# Nanobody substitutions against 2-amino-3-ketobutyrate CoA ligase

Target sequence, from the 2-amino-3-ketobutyrate CoA ligase of Bacillota: MAAISAVMNKNDAILSDELNHTSIIDGCRLSKAKIICVNHSDMDDLRRKAKEAVESDQYNKVMYITDGVFSMDGDVAKLPEIVKIAEEFGLLTSLM

Starting nanobody, numbered sequentially along the chain: QVQLVESGGGLVQAGGSLRLSCAASRRIYRHHPIAWFRQAPGKEREFVAKIETMDGSTTYGDSVKGRFTISRDNAEYLVYLQMDSLKPEDTAVYYCAAMPLYTRDLSPSRVLYWGQGTQVTVSS

Structure prediction before any mutation:
């Protein structure tokens, strides 16, 4: 997986799960992209904020980044919904 | 709202060339790969070519590989399909389409947004 700053820059946005580990958050900050906090495992909030970010037409790329550990806590059923949202809005995804 | 508009279709003799253009809205162009599909009379829509949003990499259907070239103009949000060595079997309505990022499934059911289509007719 490429470093976040190798892919994202100040003209881009990152949708970051509110419970992401500090190391992920620090990586996002180094990219200088706009960081948008998404409520943990809340697919309605993800969709709403993805829609707003994309439709604002302010960003070249929008990425959703989440800690892969969350999926081990029984959130596997949400991966299909994450994929559908990403496809609908053209989001890059990083499941760290 | 109108998000993808094709142009450049017409009548051409076998062996000839034609270039199609797809004008995409800025939102579509920035966030989605753009593909061309075609539909011959009585047949299902088939994948022709795709250009990926991020790296500009291209994918071609087997029946057009080596004859068709997809390209883009990032400044104008345009995607082109250069069609060379045209055959009568290339006769179809050609559609511009927005695809999911990095999809391997190139079936028409994966298309997120369709253009209205432009007719290409290749006479013998």
């Amino acid at each position: 997986m490429a470093a976040i700053s190798a892919v994202m820059n100040k003209n881009d946005a990152i949708l970051s799960d509110e419970l992401n580990h500090t190391s992920i958050i620090d990586g996002c900050r180094l990219s200088k992209a706009k960081i948008i906090c998404v409520n943990h495992s809340d697919m309605d909030d993800l969709r709403r904020k993805a829609k707003e970010a994309v439709e604002s037409d302010q960003y070249n790329k929008v990425m959703y980044i989440t800690d892969g550990v969350f999926s081990m806590d029984g959130d596997v059923a949400k991966l299909p919904e994450i994929v559908k949202i990403a496809e609908e809005f053209g989001l890059l995804t990083s499941l760290m | 709202q109108v998000q993808l508009v094709e142009s450049g279709g017409g009548l051409v003799q076998a062996g000839g060339s034609l270039r199609l253009s797809c004008a995409a809205s800025r939102r579509i162009y920035r966030h989605h790969p753009i593909a061309w599909f075609r539909q011959a009379p009585g047949k299902e829509r088939e994948f022709v070519a795709k250009i990926e949003t991020m790296d500009g990499s291209t994918t071609y259907g087997d029946s057009v590989k080596g004859r068709f070239t997809i390209s883009r103009d990032n400044a104008e949000y345009l995607v082109y399909l250069q069609m060379d060595s045209l055959k009568p079997e290339d006769t179809a309505v050609y559609y511009c389409a927005a695809m999911p990022l990095y999809t391997r499934d190139l079936s028409p059911s994966r298309v997120l947004y369709w253009g209205q289509g432009t007719q290409v007719t290749v006479s013998s």

All structures and binding outcomes here were computed, and none was checked by experiment.

Trial 1. R30N and H32Y replaced an arginine with a short amide and a histidine with a larger ring in CDR1. The parent sequence, here the starting nanobody, had no reliable pose from which to read contacts. The predictions made this pair a loser for binding. The variant could not be placed reliably either, and the two effects could not be separated.

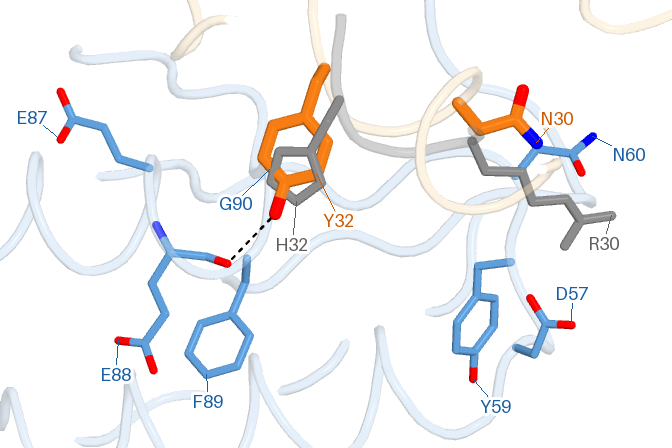
R30N and H32Y with target Asp57, Tyr59 and Glu87 to Gly90, showing old side chains in gray, new ones in orange and target residues in blue. Only one of the repeated predictions is pictured each time, with dashes for its possible hydrogen bonds; some don't hold up in repeat predictions, and the text doesn't count them.

Trial 2. L112D put a negative charge in CDR3, replacing a leucine with no known target partner. The predicted interface was worse than that of the parent sequence. No dependable contacts emerged, so a cost from losing hydrophobic surface was only a guess.

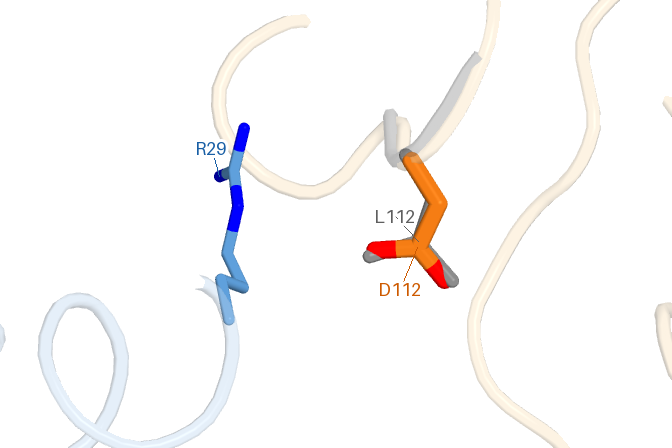
L112D with target Arg29, the old binder overlaid on the new pose.

Trial 3. L101P exchanged another CDR3 leucine, also without assignable contacts, for proline. The variant was predicted to bind less tightly than the parent sequence. Its placement was uncertain, though proline may have restricted the loop's backbone unfavorably.

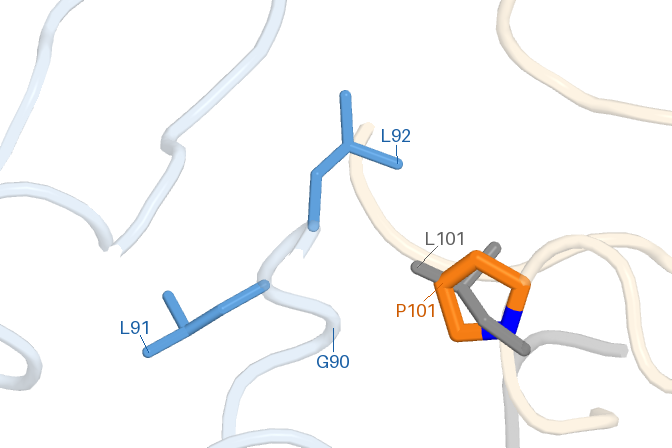
L101P with target Gly90, Leu91 and Leu92.

Trial 4. P100Y replaced the neighboring CDR3 proline, whose partners were unknown, with a large aromatic residue. Bearing this substitution, the binder was expected to bind less strongly. No trustworthy pose explained why, but the proline may have helped shape the loop.

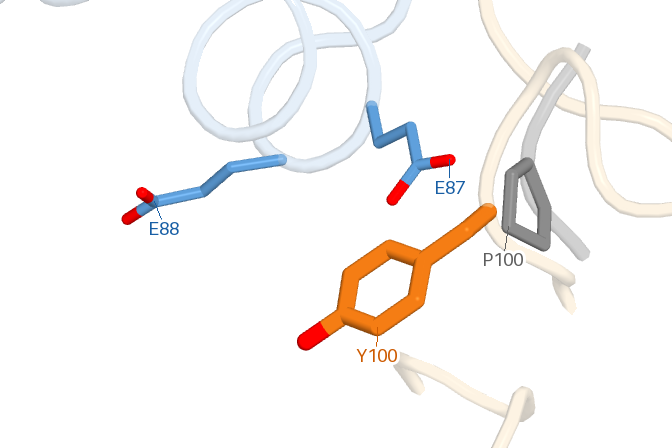
P100Y with target Glu87 and Glu88.

Trial 5. H31R gave CDR1 a long, positive side chain in place of a histidine with no established contacts. With H31R installed, the nanobody was modelled as an inferior binder. The complex stayed poorly defined, suggesting that added charge here was not enough to anchor it.

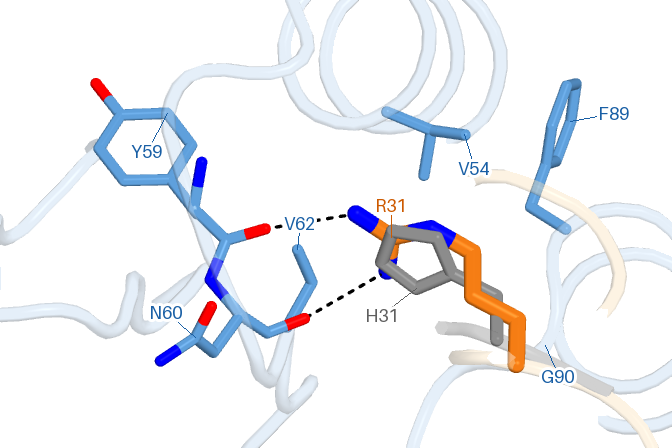
H31R with target Val54, Tyr59, Val62 and Phe89.

Trial 6. L112Y tried an aromatic ring in CDR3, where the partners of Leu112 were undetermined. The variant was predicted to associate with the target less readily than the parent sequence. It gave no reliable contacts to show why the bulkier residue fared worse.

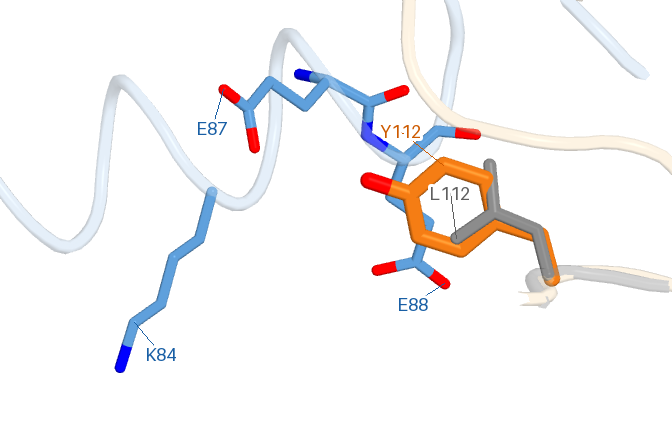
L112Y with target Lys84, Glu87 and Glu88, the old binder overlaid on the new pose.

Trial 7. L112K replaced the same leucine with a flexible, positive lysine. It came out as a predicted loser for binding, again without a settled pose. Since aspartate, tyrosine and lysine had all lost ground, the position may have preferred a nonpolar, aliphatic side chain.

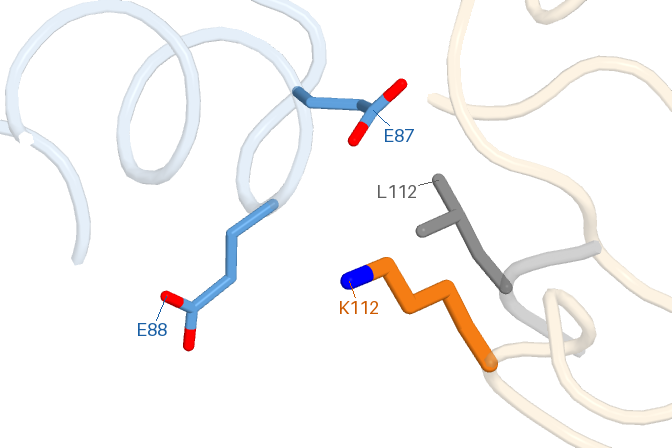
L112K with target Glu87 and Glu88.

Trial 8. P100H put histidine in CDR3 in place of Pro100, which had no defined contacts. The computed interface was poorer than that of the parent sequence. The binding geometry remained unclear, but losses with both histidine and tyrosine were consistent with a structural role for proline.

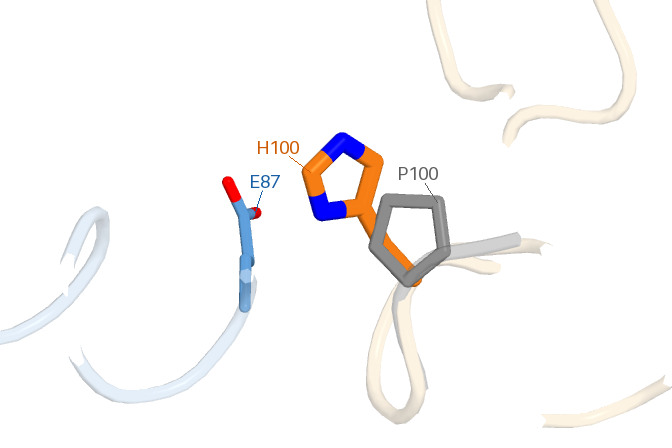
P100H with target Glu87.

Trial 9. R110G removed the side chain of a CDR3 arginine whose partners could not be identified. The variant was expected to bind less tightly than the parent sequence. Without a credible pose, lost charge and a looser backbone were both possible causes.

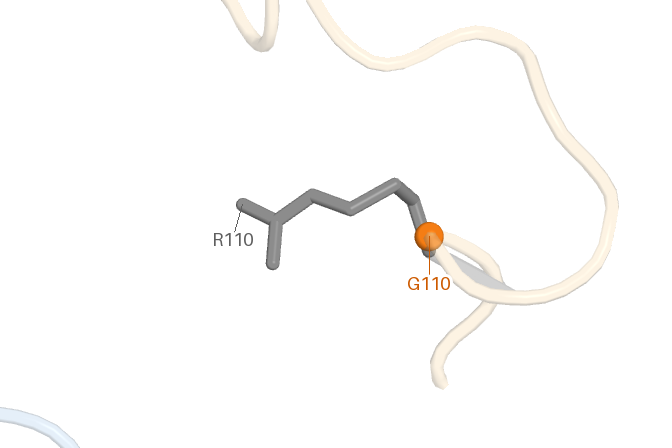
R110G, with the old binder overlaid on the new pose and no target residue near enough to draw.

Trial 10. R26W and R110N replaced two arginines of unknown role, with tryptophan in CDR1 and asparagine in CDR3. Bearing both substitutions, the binder was predicted to bind less strongly. Its position on the target was unresolved. Removing two positive charges may have hurt, but neither substitution could be blamed individually.

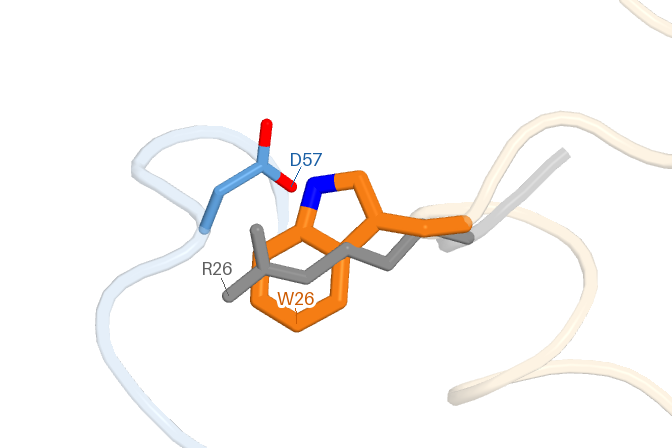
R26W with target Asp57.

Trial 11. R26Y changed only the CDR1 arginine of that pair, this time to tyrosine. With R26Y installed, the nanobody was computed to be an inferior binder. No firm contacts explained this, although every variant that had removed an arginine had fared worse, hinting that those charges mattered. The starting nanobody remained the parent sequence.

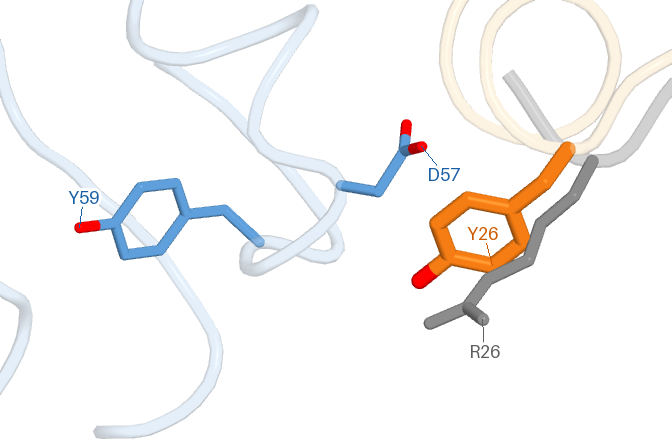
R26Y with target Asp57 and Tyr59.

Trial 12. H31Y enlarged a ring in CDR1, and M54I put a branched hydrophobic residue in CDR2. Neither old residue had assignable contacts. The variant was predicted to associate more readily than the parent sequence, and it became the new parent. A credible pose now appeared, with binder Tyr31 resting against target Val54, Lys61 and Val62 and hydrogen bonding to the backbone of target Tyr59. Binder Ile54 met target Lys61 and Leu92, both in strands. This mix of nonpolar packing and a directional bond probably anchored the binder, though the trial isolated neither substitution.

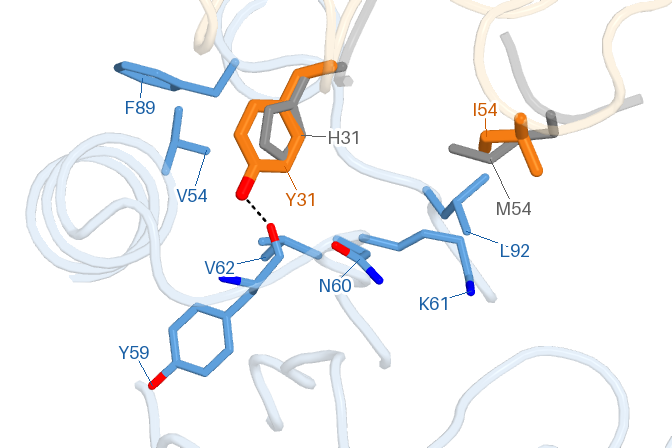
H31Y and M54I with target Val54, Tyr59, Lys61, Val62 and Leu92.

Trial 13. Y31Q put glutamine in place of the CDR1 tyrosine that touched target Val54, Lys61 and Val62 and bonded to the Tyr59 backbone. The predictions made it a loser by a wide margin. The defined pose disappeared even though binder Ile54 remained. Glutamine can form hydrogen bonds, so the ring's packing surface and reach were probably what it lacked.

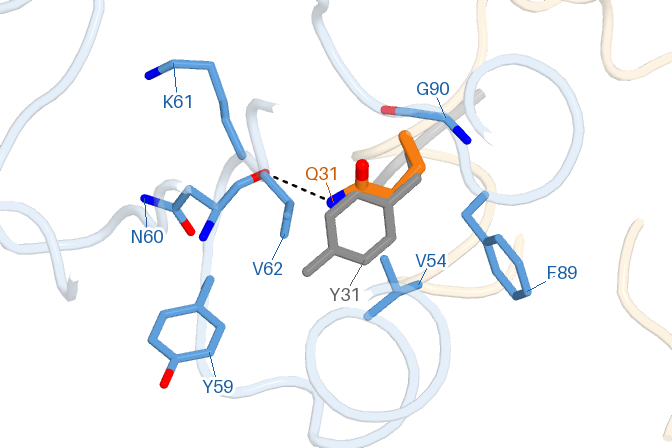
Y31Q with target Val54, Tyr59, Lys61 and Val62.

Trial 14. R26Y and Y31Q were combined in CDR1. Binder Arg26 had lain against target Asp57 and formed a salt bridge with it, while Tyr31 had occupied the patch around target Val54 and Val62. The predicted interface was far worse than that of the parent sequence. The binder again lost its reliable placement. Y31Q alone had done the same, so any further cost of losing the salt bridge was unclear.

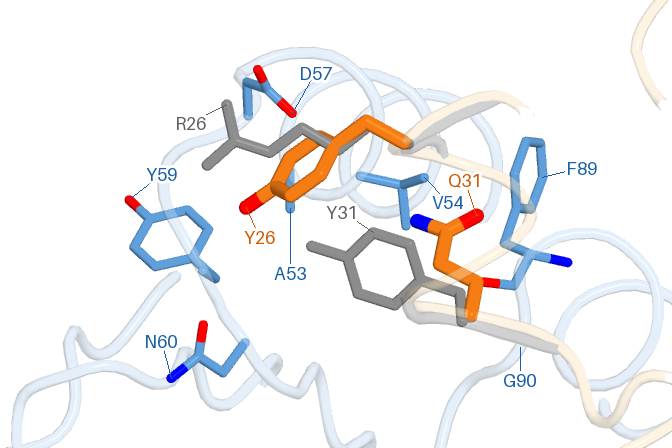
R26Y and Y31Q with target Val54, Asp57 and Tyr59, the variant overlaid on the earlier design's pose.

Trial 15. L112I moved a side-chain branch closer to the CDR3 backbone, where Leu112 had only grazed target Glu87. The variant was predicted to bind more tightly than the parent sequence, and the substitution was kept. Ile112 made fuller contact with Glu87, on a target helix, and binder Arg27 gained a salt bridge to target Glu55. Unlike aspartate, tyrosine and lysine, which were tried in the starting nanobody, isoleucine preserved leucine's size and nonpolar character. Its shape may have seated the binder better.

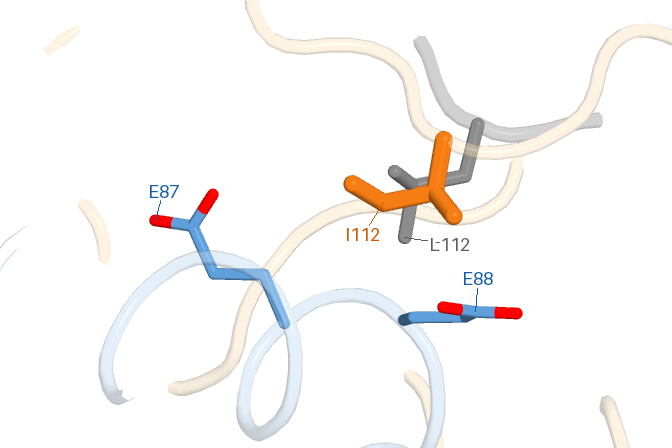
L112I with target Glu87 and Glu88.

Trial 16. H32F made a CDR1 ring nonpolar. Binder His32 had hydrogen bonded to the backbone of target Glu87 and Glu88 and rested against target Phe89 and Gly90. Bearing this substitution, the binder was expected to bind less strongly, and histidine was retained. Phe32 touched target Glu88, Phe89 and Gly90 but made no hydrogen bonds to them. Binder Arg27 also lost its salt bridge to target Glu55, its bond to the Glu88 backbone and its contact with Phe89. Histidine's polar ring probably helped hold the surrounding loop in position.

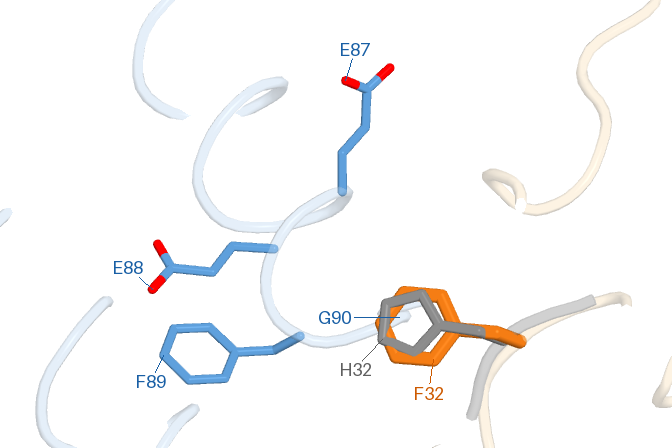
H32F with target Glu87, Glu88, Phe89 and Gly90.

Trial 17. I54F introduced an aromatic ring in CDR2, where binder Ile54 had touched target Lys61 and Leu92. With I54F installed, the nanobody was predicted to be a superior binder, and the substitution was kept. Phe54 contacted only Lys61, so the contacts alone did not explain the gain. A flat ring may have fitted along the lysine's long side chain better than isoleucine did.

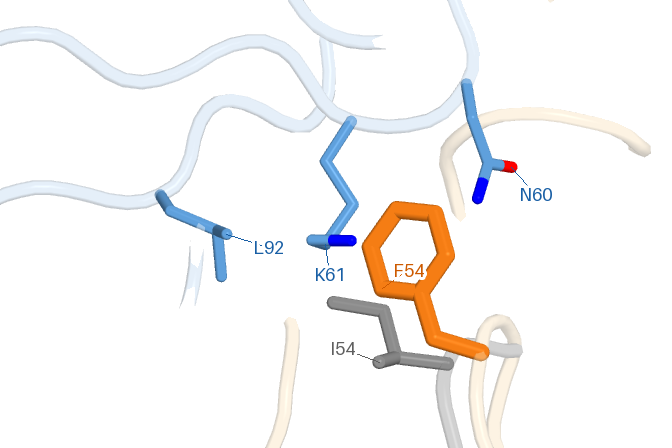
I54F with target Asn60, Lys61 and Leu92.

The best design carried H31Y, M54F and L112I. It was predicted to bind far better than the starting nanobody, with moderate confidence in the modelled interface.

Final sequence: QVQLVESGGGLVQAGGSLRLSCAASRRIYRYHPIAWFRQAPGKEREFVAKIETFDGSTTYGDSVKGRFTISRDNAEYLVYLQMDSLKPEDTAVYYCAAMPLYTRDLSPSRVIYWGQGTQVTVSS

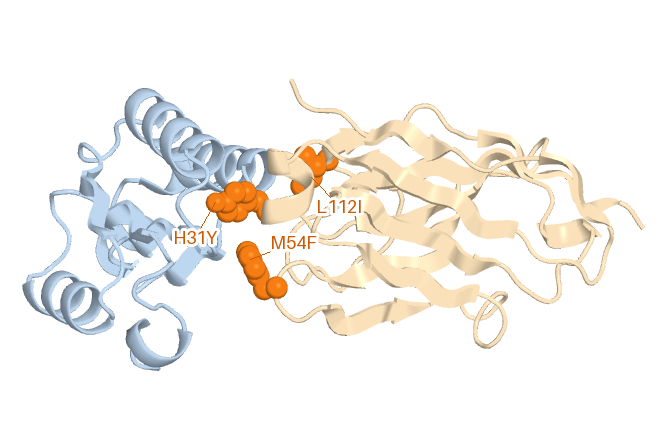
The final complex, with the target in pale blue, the binder in pale orange and the H31Y, M54F and L112I side chains as orange spheres.

The predictions favored a CDR1 whose rings could both pack and hydrogen bond to the target backbone. Binder Tyr31 had the clearest support, and in the final model it lay against target Val54, Val62 and Gly90 while bonding to Tyr59. Binder His32 made backbone bonds to target Glu87 and Glu88. Around these rings, positive side chains suited the target's acidic residues: binder Arg26 and Arg30 paired with Asp57, Arg27 with Glu55, and Arg110 of CDR3 with Glu87.

Elsewhere, the predictions favored phenylalanine at binder position 54, against target Lys61, and a compact aliphatic isoleucine at 112, which joined binder Pro100 against target Glu87. Binder Leu101 and Tyr102 covered target Leu92, and binder Tyr113 bonded to the target's Glu88 backbone, though neither of these tyrosines was varied.

The predictions argued most strongly against glutamine at binder position 31, and also against a nonpolar ring at 32. On weaker evidence, from designs without a reliable pose, they disfavored removing the arginines at 26 or 110, placing arginine at 31, replacing Pro100 with an aromatic residue, introducing proline at 101, and putting a charged or aromatic side chain at 112.